# Questions on Binding an Acid-Rich Carrier Protein

How does a binder grip a surface that is both acidic and greasy? Acids call for positive charge or hydrogen-bonding partners, while the oily patches beside them call for side chains that shun water. A replacement that serves one need can spoil the other.

The target is acyl carrier protein from Campylobacter, a member of the family that carries growing fatty acid chains. The binder is an antibody Fv, a heavy and a light variable domain. Everything said here about structure or binding comes from computation, not from experiment.

Target sequence: MEEIRAIFKQIGKDEIDEFYEDLVFGGFIDSLDIINLVNAIENKFEIEIDLEDITPENFYSFQTIRELICKSQKK

Starting design: VH: EVQLLESGGGLVQPGGSLRLSCAASGFTLSPYTMAWVRQAPGKGLEWVSLLSSGGDKTYYADSVKGRFTISRDNSKNTLFLQMNRLRVEDTAVYFCVRLGFEPFWIYELWGRGTLVTVSS VL: DIQMTQSPSTLSASVGDRVTMTCRASQTVYLAVAWYQQKPGKAPKLLIYQASILQSGIPSRFSGSGSGTEFTLTISSLQPDDVATYYCQQQFGPYTFGLGTKVEIK

This is the structural model for those sequences.
């Protein structure tokens, strides 16, 4: 969770923490913010997030983003 | 067998109010994300409101924000749209829609629609 | 809000023609686009989701493609039953629809 919080700070979304839900539908982040999030996540964790996995559901909260990272790290 | 049935439409004057109902049958409404979508006569589809699954998180198009309220009553298996301070441009057929679990976020099940006419 | 711009607004073609219509998003929506068919007096019917996945029960002459901001719906061989208005929808929320493409037979 700390690493994901740092990524949100990096993209200028310091107000968002692990207790926020519905990040996309709630208007906290938009599809342009997700470009920055994906870039930061891919660089930080040295992964490639599949295009079909870039969905509002996968960016619902810090928890779902962590699950997406784990999915993308799987061998 | 699985259906959504809208009701409560009708003729109303500008500034008036209506409450739309959407009765779900053949399934339990509460675990689904639900939406209202409208279509003005001869026009395209316009998203109006969304109620998230399992929770009372509600979302509104800018054109209706502050005037419309989406809600549900799980004991009646019914979704509602309270429409206040109606305007002529709110004239449309209003569809109740259940979003999918799988595939995600599709507008999977649509009701037949109910007509709201706002006219002086 | 993400605007969806559909073109053309009306498309006339002959039975058997390959027809293509487009939808452009004002921001990237990745693959989160669905296509719907609506016949007069009826509710819309889902054809395609996630840009290119065909919904169960939809004829294989329908296909979708695209990513990011530009998406297409193609009917490989137009049939009389395909006369309808077609809408794209972005699913990155809040959900918005294009204004539609009306398909007619010449």
């Amino acid at each position: 969770m700390e690493e994901i919080r740092a990524i949100f700070k990096q993209i200028g979304k310091d107000e968002i923490d692990e207790f926020y839900e519905d990040l996309v539908f709630g208007g906290f982040i938009d599809s342009l913010d997700i470009i920055n999030l994906v870039n930061a996540i891919e660089n930080k964790f040295e992964i490639e997030i599949d295009l079909e996995d870039i969905t509002p559901e996968n960016f619902y909260s810090f928890q779902t983003i962590r699950e997406l990272i784990c999915k993308s790290q799987k061998k | 067998e699985v259906q959504l049935l809208e009701s409560g439409g009708g003729l109303v004057q500008p500034g008036g109010s209506l409450r739309l109902s959407c009765a779900a049958s053949g399934f339990t409404l509460s675990p689904y994300t639900m939406a209202w979508v409208r279509q003005a006569p001869g026009k395209g589809l316009e998203w109006v409101s969304l109620l998230s699954s399992g929770g009372d998180k509600t979302y509104y198009a800018d054109s209706v924000k502050g005037r419309f309220t989406i809600s549900r009553d799980n004991s009646k298996n019914t979704l509602f749209l309270q429409m206040n301070r109606l305007r002529v441009e709110d004239t449309a057929v209003y569809f109740c829609v259940r979003l999918g679990f799988e595939p995600f976020w599709i507008y999977e099940l649509w009701g037949r629609g109910t007509l709201v006419t706002v006219s002086s | 809000d993400i605007q969806m711009t559909q073109s053309p607004s009306t498309l006339s073609a002959s039975v058997g023609d390959r027809v293509t219509m487009t939808c452009r998003a004002s921001q990237t929506v990745y693959l989160a686009v669905a296509w719907y068919q609506q016949k007069p007096g009826k509710a819309p019917k889902l054809l395609i989701y996630q840009a290119s996945i065909l919904q169960s029960g939809i004829p294989s002459r329908f296909s979708g493609s695209g990513s990011g901001t530009e998406f297409t719906l193609t009917i490989s061989s137009l049939q009389p039953d395909d006369v309808a208005t077609y809408y794209c929808q972005q699913q990155f929320g809040p959900y918005t629809f294009g204004l539609g493409t009306k398909v007619e037979i010449k």

The prefixes H: and L: mark the binder's heavy and light chains; residues without a prefix belong to the target. Numbers run sequentially along each chain as shown. Each step changes the current lead, the best design so far, and the starting design is the first lead.

## H:K57N/H:W105V/L:F92D

Q: I need a binder at least as good as the current lead. Does this variant, with replacements in CDR-H2, CDR-H3 and CDR-L3, clear that bar?

A: No, it is predicted to fall short, so the starting design remains the lead. Neither design has a trustworthy modelled pose, so there are no contacts to compare. The variant gives up a positive charge and two aromatic rings and adds an acid, which probably suits an acidic target poorly. The step cannot say which change matters most.

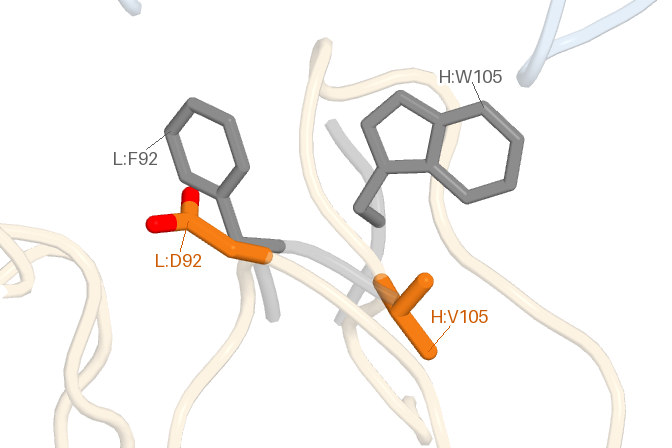
Close-up of L:F92D and H:W105V, the old binder laid onto the new pose, with old side chains gray and new ones orange; no target residue, which would be blue, is close enough to be drawn. In every panel, a dashed line is a polar contact in that particular model; the description keeps to bonds found in a majority of the models.

## H:F104G/L:Y30G

Q: Suppose the current lead acquires glycine at these positions in CDR-H3 and CDR-L1. Which direction would binding move?

A: Downward, by prediction, and the lead is unchanged. The pose is still unreliable before and after. Two aromatic side chains vanish together, so lost greasy surface is a reasonable suspect, though the pair does not show which ring counts.

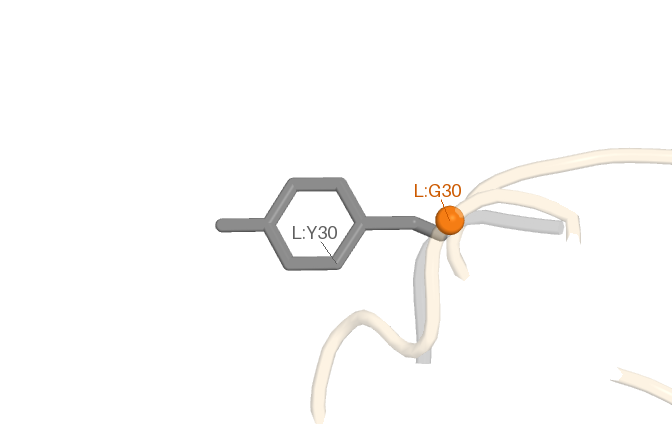
Close-up of L:Y30G, the old binder laid onto the new pose; no target residue is close enough to be drawn.

## L:L31I

Q: Before I put this CDR-L1 replacement on the order sheet, tell me: does it hurt binding to the target?

A: Yes, binding is expected to suffer, and the lead stays put. Leucine and isoleucine are equally greasy and alike in size, differing mainly in where they branch. With no dependable pose for either, the contacts offer no explanation.

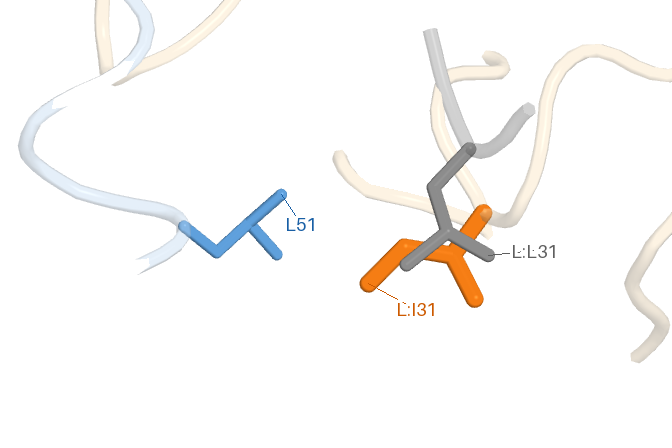
Close-up of L:L31I, the old binder laid onto the new pose, with target Leu51 drawn.

## L:Q27K/L:Y30W

Q: Identify the impact of this pair of CDR-L1 replacements on the binder's strength.

A: Predicted binding strength decreases, and the lead is kept. One replacement adds a positive charge, which might be expected to please an acidic target; the other swaps in a bulkier aromatic. Neither model is settled enough to show what went wrong, or at which position.

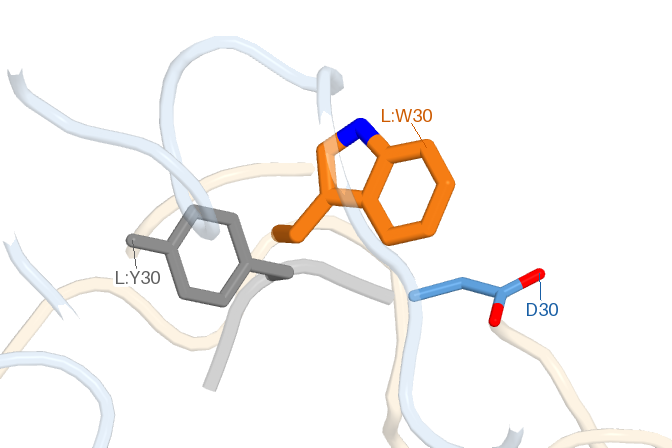
Close-up of L:Y30W, the old binder laid onto the new pose, with target Asp30 drawn.

## L:Y30F

Q: The bar is again the current lead. Does removing the hydroxyl from this CDR-L1 tyrosine clear it?

A: Yes, and the variant is predicted to surpass it, becoming the new lead. L:Tyr30 had no reliable modelled contacts. L:Phe30 now nestles against Ser31, Ile34, Ile35, Leu51 and Ile54. That surface is mostly oily, so an aromatic ring without a polar group probably fits it better.

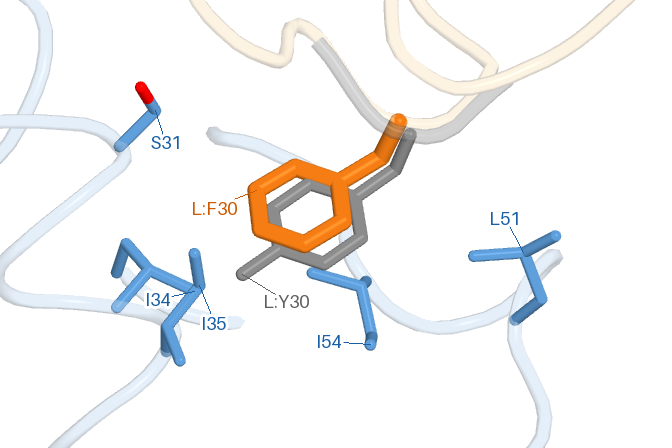
Close-up of L:Y30F, with target Ser31, Ile34, Ile35, Leu51 and Ile54 drawn.

## L:L31R

Q: If the current lead took on arginine here in CDR-L1, which way would binding go?

A: Sharply downward, according to the prediction, so the replacement is dropped. In the lead, L:Leu31 rests against Leu51 and Glu52; with arginine, the model no longer gives a dependable pose. Putting a charge where a greasy side chain met Leu51 is the likely cost, and nearby Glu52 does not appear to repay it.

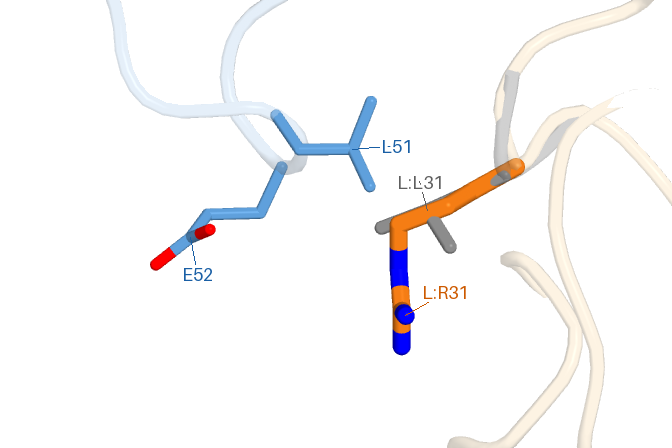
Close-up of L:L31R, the variant laid onto the earlier design's pose, with target Leu51 and Glu52 drawn.

## H:K57R/H:W105Y

Q: One replacement is in CDR-H2, the other in CDR-H3. Would ordering this variant hurt binding?

A: No, it is predicted to help, and the pair is carried forward. H:Lys57 had no lasting contact, whereas H:Arg57 forms salt bridges with Glu21 and Asp22 and both hydrogen-bonds to and lies against Tyr60. H:Trp105 hydrogen-bonded to Glu57 and leaned on it; H:Tyr105 still leans there, now with a hydrogen bond from its backbone. The new salt bridges plausibly drive the gain, but the two replacements were not tested apart.

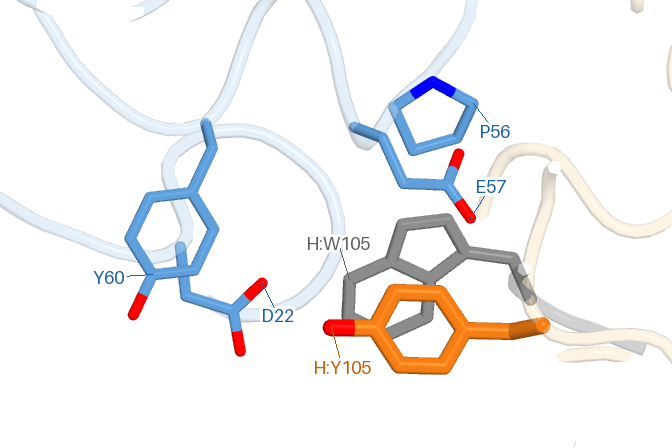
Close-up of H:W105Y, with target Asp22, Pro56, Glu57 and Tyr60 drawn.

## H:F104S/H:Y107M

Q: What do these two CDR-H3 replacements do to binding strength?

A: It increases, by prediction, and the variant takes over as lead. H:Phe104 sat against Thr55 and Glu57 and made a backbone hydrogen bond to Glu57. H:Ser104 hydrogen-bonds to Glu57 and touches it closely, but gives up Thr55. Residue H:107 has no lasting contact in either form. The contacts are exchanged more than added, so they do not clearly explain the gain.

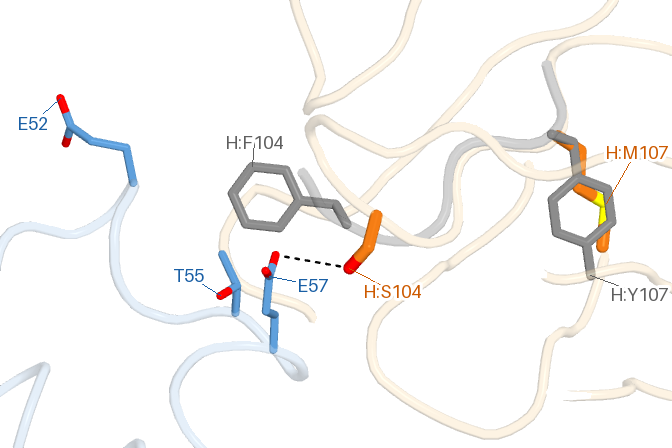
Close-up of H:F104S and H:Y107M, with target Glu52, Thr55 and Glu57 drawn.

## L:F30G

Q: Can the current lead swap its CDR-L1 phenylalanine for glycine and remain at least as good?

A: No, it is predicted to fall far short, and the lead keeps phenylalanine. L:Phe30 was lodged against Ser31, Ile34, Ile35, Leu51 and Ile54. Glycine has no side chain to fill that space, and the pose becomes unreliable. Here a single replacement isolates the effect: the ring itself appears to matter greatly.

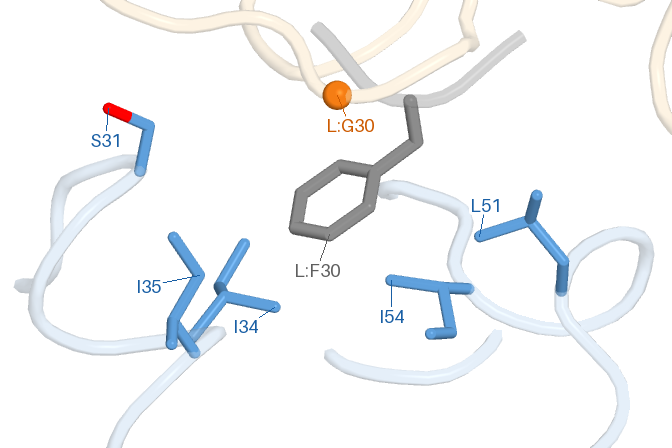
Close-up of L:F30G, with target Ser31, Ile34, Ile35, Leu51 and Ile54 drawn.

## L:P94Y/L:Y95A

Q: Imagine moving the tyrosine one place back along CDR-L3, leaving alanine behind. Where would binding head?

A: Downward, most likely, so the lead stands. L:Tyr94 only grazes Phe25, Gly26 and Gly27, while L:Ala95 loses the firm hold L:Tyr95 had on Phe25. Elsewhere H:Tyr105 gains contact with Phe25, but H:Trp47 loses it and H:Arg57 drops its hydrogen bond to Tyr60. Alanine is probably too small to cover Phe25 as tyrosine did, though the pair leaves the blame shared.

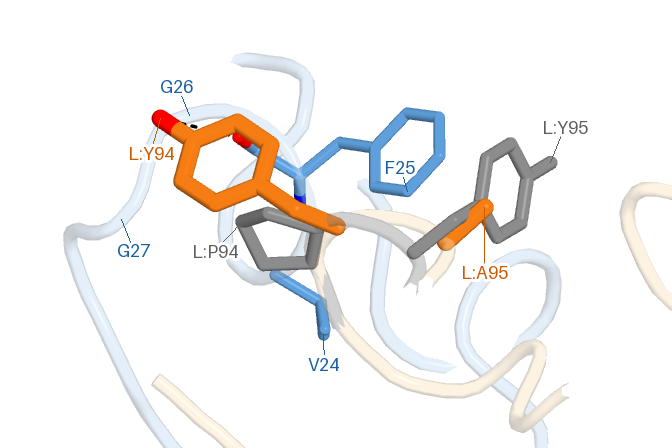
Close-up of L:P94Y and L:Y95A, with target Val24, Phe25, Gly26 and Gly27 drawn.

## H:L50I/H:S104T

Q: Both replacements, in CDR-H2 and CDR-H3, are conservative. Should I expect them to harm binding?

A: Yes, a loss is predicted, and neither is kept. H:Leu50 pressed against Phe25, but H:Ile50 merely brushes it, and H:Trp47 lets go of Phe25 too. H:Thr104 loses the hydrogen bond and close contact that H:Ser104 had with Glu57. The looser hold on the target is a plausible cause, not assignable to either replacement alone.

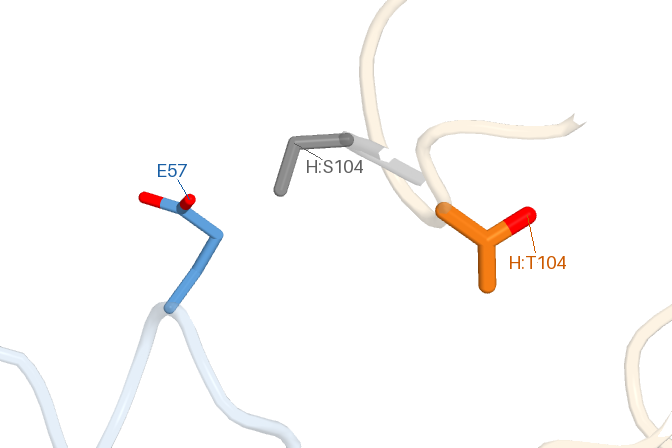
Close-up of H:S104T, with target Glu57 drawn.

## L:G93S/L:P94L

Q: How does this neighboring pair in CDR-L3 affect binding strength?

A: Predicted strength increases, and the pair joins the lead. L:Pro94 had only a light touch on Phe25; L:Leu94 settles firmly against it, as one greasy side chain on another. L:Ser93 grazes Phe25 but no longer Val24. H:Arg57 also comes to lie against Asp22, while H:Trp47 leaves Phe25. Leucine's contact is the likeliest source of the gain, though serine arrived with it.

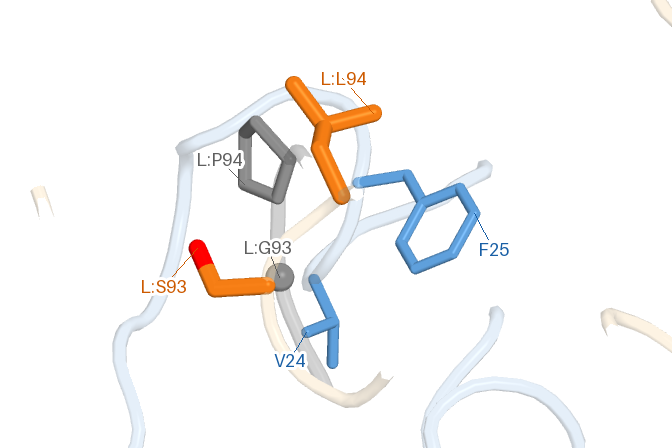
Close-up of L:P94L and L:G93S, with target Val24 and Phe25 drawn.

## H:S104G/L:L94F/L:Y95F

Q: Glycine enters CDR-H3 and two phenylalanines enter CDR-L3. Is the result at least a match for the lead?

A: No, it is predicted to be far weaker, and the lead is unchanged. Yet the contacts look much alike: H:Gly104 keeps a hydrogen bond to Glu57, now from its backbone, and both phenylalanines rest on Phe25 as L:Leu94 and L:Tyr95 did. The listed contacts do not explain so large a drop.

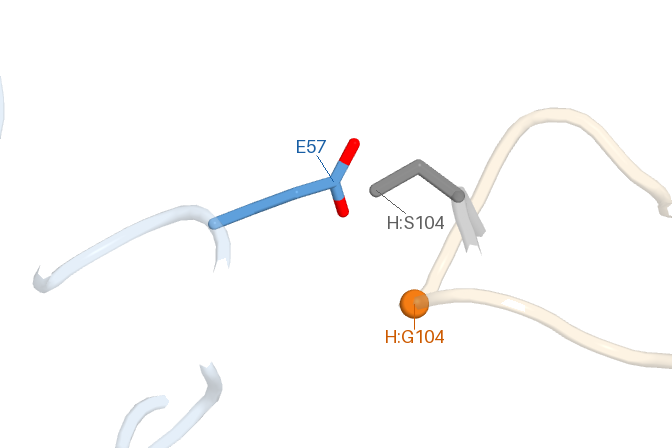
Close-up of H:S104G, with target Glu57 drawn.

## H:R57E/L:L31R

Q: Suppose the lead trades a positive charge for a negative one in CDR-H2 and gains a positive one in CDR-L1. What happens to binding?

A: It most likely falls steeply, and the lead holds. H:Arg57 had a salt bridge with Glu21, contact with Asp22 and a hydrogen bond to Tyr60; H:Glu57 keeps none of these. L:Arg31 still touches Leu51 but loses Glu52. An acid facing acids should be repelled, but L:L31R was also harmful alone, so the damage cannot be divided.

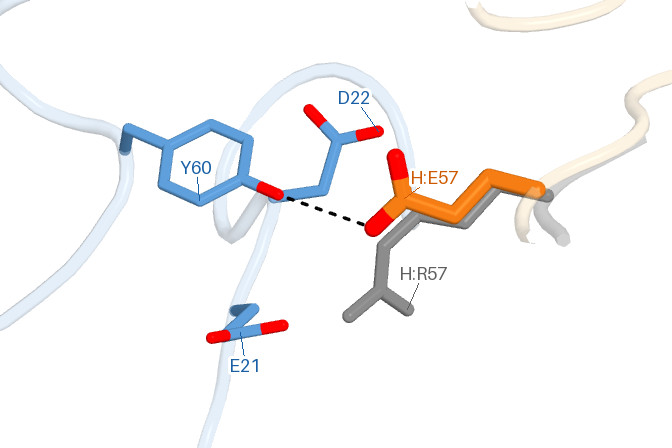
Close-up of H:R57E, with target Glu21, Asp22 and Tyr60 drawn.

## H:Y59L/L:F92Y

Q: Is there harm in ordering this variant, which loses a tyrosine in CDR-H2 and gains one in CDR-L3?

A: Yes, severe harm is predicted, so both are rejected. H:Tyr59 hydrogen-bonded to Asp22 and lay against it and Phe25. L:Phe92 was buried among Val24, Ser31, Ile34, Ile54, Thr55 and Pro56. The variant has no dependable pose. Leucine cannot hydrogen-bond through its side chain, and tyrosine brings a polar group to a largely greasy spot; either could contribute.

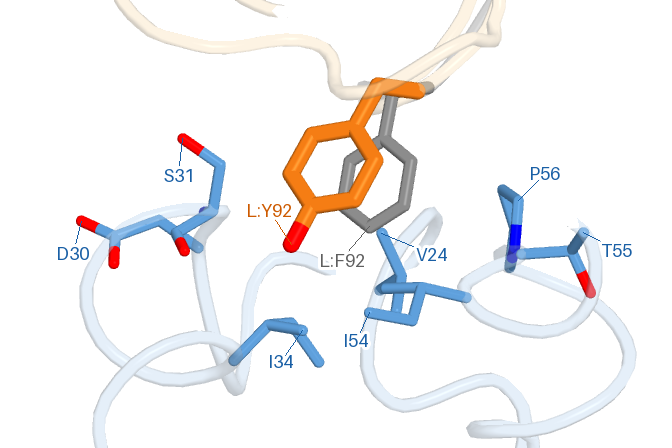
Close-up of L:F92Y, the variant laid onto the earlier design's pose, with target Val24, Asp30, Ser31, Ile34, Ile54, Thr55 and Pro56 drawn.

## H:S104F/H:Y105R/L:T28S

Q: Two neighbors in CDR-H3 and one residue in CDR-L1 change together. What is the effect on binding strength?

A: An increase is predicted, and this variant becomes the lead. H:Arg105 forms a salt bridge with Glu57 and stays against it, though H:Tyr105's contact with Phe25 goes. H:Phe104 loses the hydrogen bond serine made to Glu57. L:Ser28 keeps the backbone hydrogen bond to Ser31 but not threonine's closer contact with Ser31 and Ile35, and L:Phe92 moves off Ser31. Opposite charges meeting at Glu57 may outweigh these losses, but the step does not isolate that.

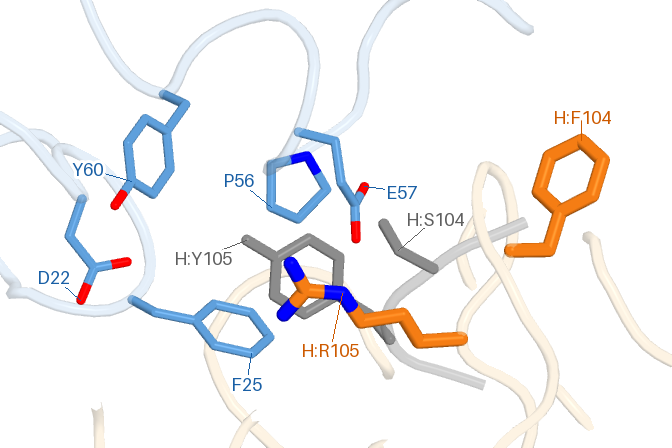
Close-up of H:Y105R and H:S104F, with target Asp22, Phe25, Pro56, Glu57 and Tyr60 drawn.

## H:L50I/H:P103W/L:L94V

Q: Does this variant, with replacements in CDR-H2, CDR-H3 and CDR-L3, hold its own against the lead?

A: No, it is predicted to fall far behind, and the lead stays. H:Ile50 and L:Val94 only skim Phe25, where both leucines sat firmly. H:Trp103 gains contact with Asp22 and Phe25, where proline had just brushed Glu57, and L:Phe92 regains Ser31. The new tryptophan apparently does not make up for the weakened leucine contacts, though the three effects remain tangled.

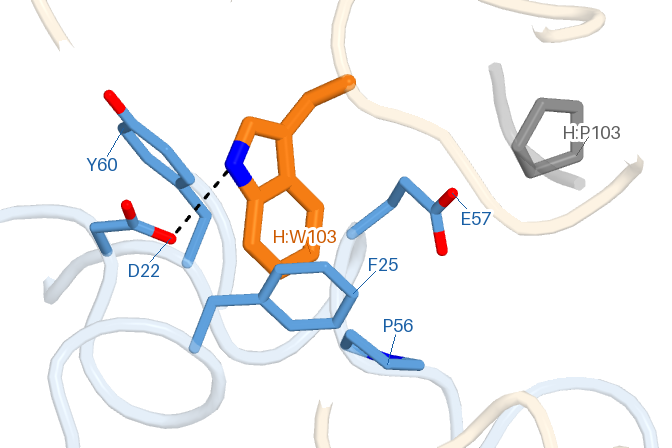
Close-up of H:P103W, the old binder laid onto the new pose, with target Asp22, Phe25, Pro56, Glu57 and Tyr60 drawn.

## The final design

The overall best is the lead established by H:S104F/H:Y105R/L:T28S. It is predicted to be far better than the starting design, with a confident modelled interface. H:104 is phenylalanine again, as at the start.

Final design: VH: EVQLLESGGGLVQPGGSLRLSCAASGFTLSPYTMAWVRQAPGKGLEWVSLLSSGGDRTYYADSVKGRFTISRDNSKNTLFLQMNRLRVEDTAVYFCVRLGFEPFRIMELWGRGTLVTVSS VL: DIQMTQSPSTLSASVGDRVTMTCRASQSVFLAVAWYQQKPGKAPKLLIYQASILQSGIPSRFSGSGSGTEFTLTISSLQPDDVATYYCQQQFSLYTFGLGTKVEIK

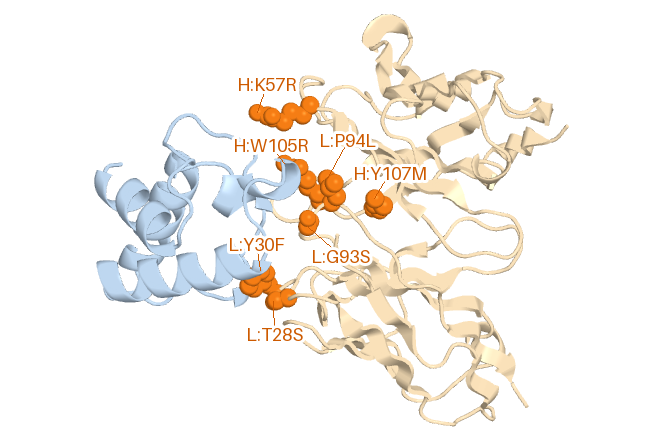
The whole final complex, target pale blue and binder pale orange, with the side chains that differ from the start as orange spheres.

## What this target wants from a binder

The predictions favor a greasy light-chain core. L:Phe30 has the clearest support: phenylalanine improved on tyrosine, and glycine alone was very costly. L:Leu31 should stay leucine, since isoleucine and arginine each lost on their own. L:Phe92 fills a mostly oily pocket; aspartate and tyrosine both appeared in losing variants, but never alone.

Around Phe25, the predictions favor leucine at H:50 and L:94 and tyrosine at L:95. The alternatives that followed these residues all lost, though always in combination.

Toward the acids, they favor arginine at H:57, facing Glu21 and Asp22, and at H:105, facing Glu57. Avoid an acid at H:57. H:Tyr59 adds a hydrogen bond to Asp22, and its one tested substitute, leucine, lost in company. H:104 gives no firm rule, as both serine and phenylalanine appeared in improved designs.

In short, the predictions favor oily side chains against the oily surface, positive charge against the acids, and caution with even conservative swaps.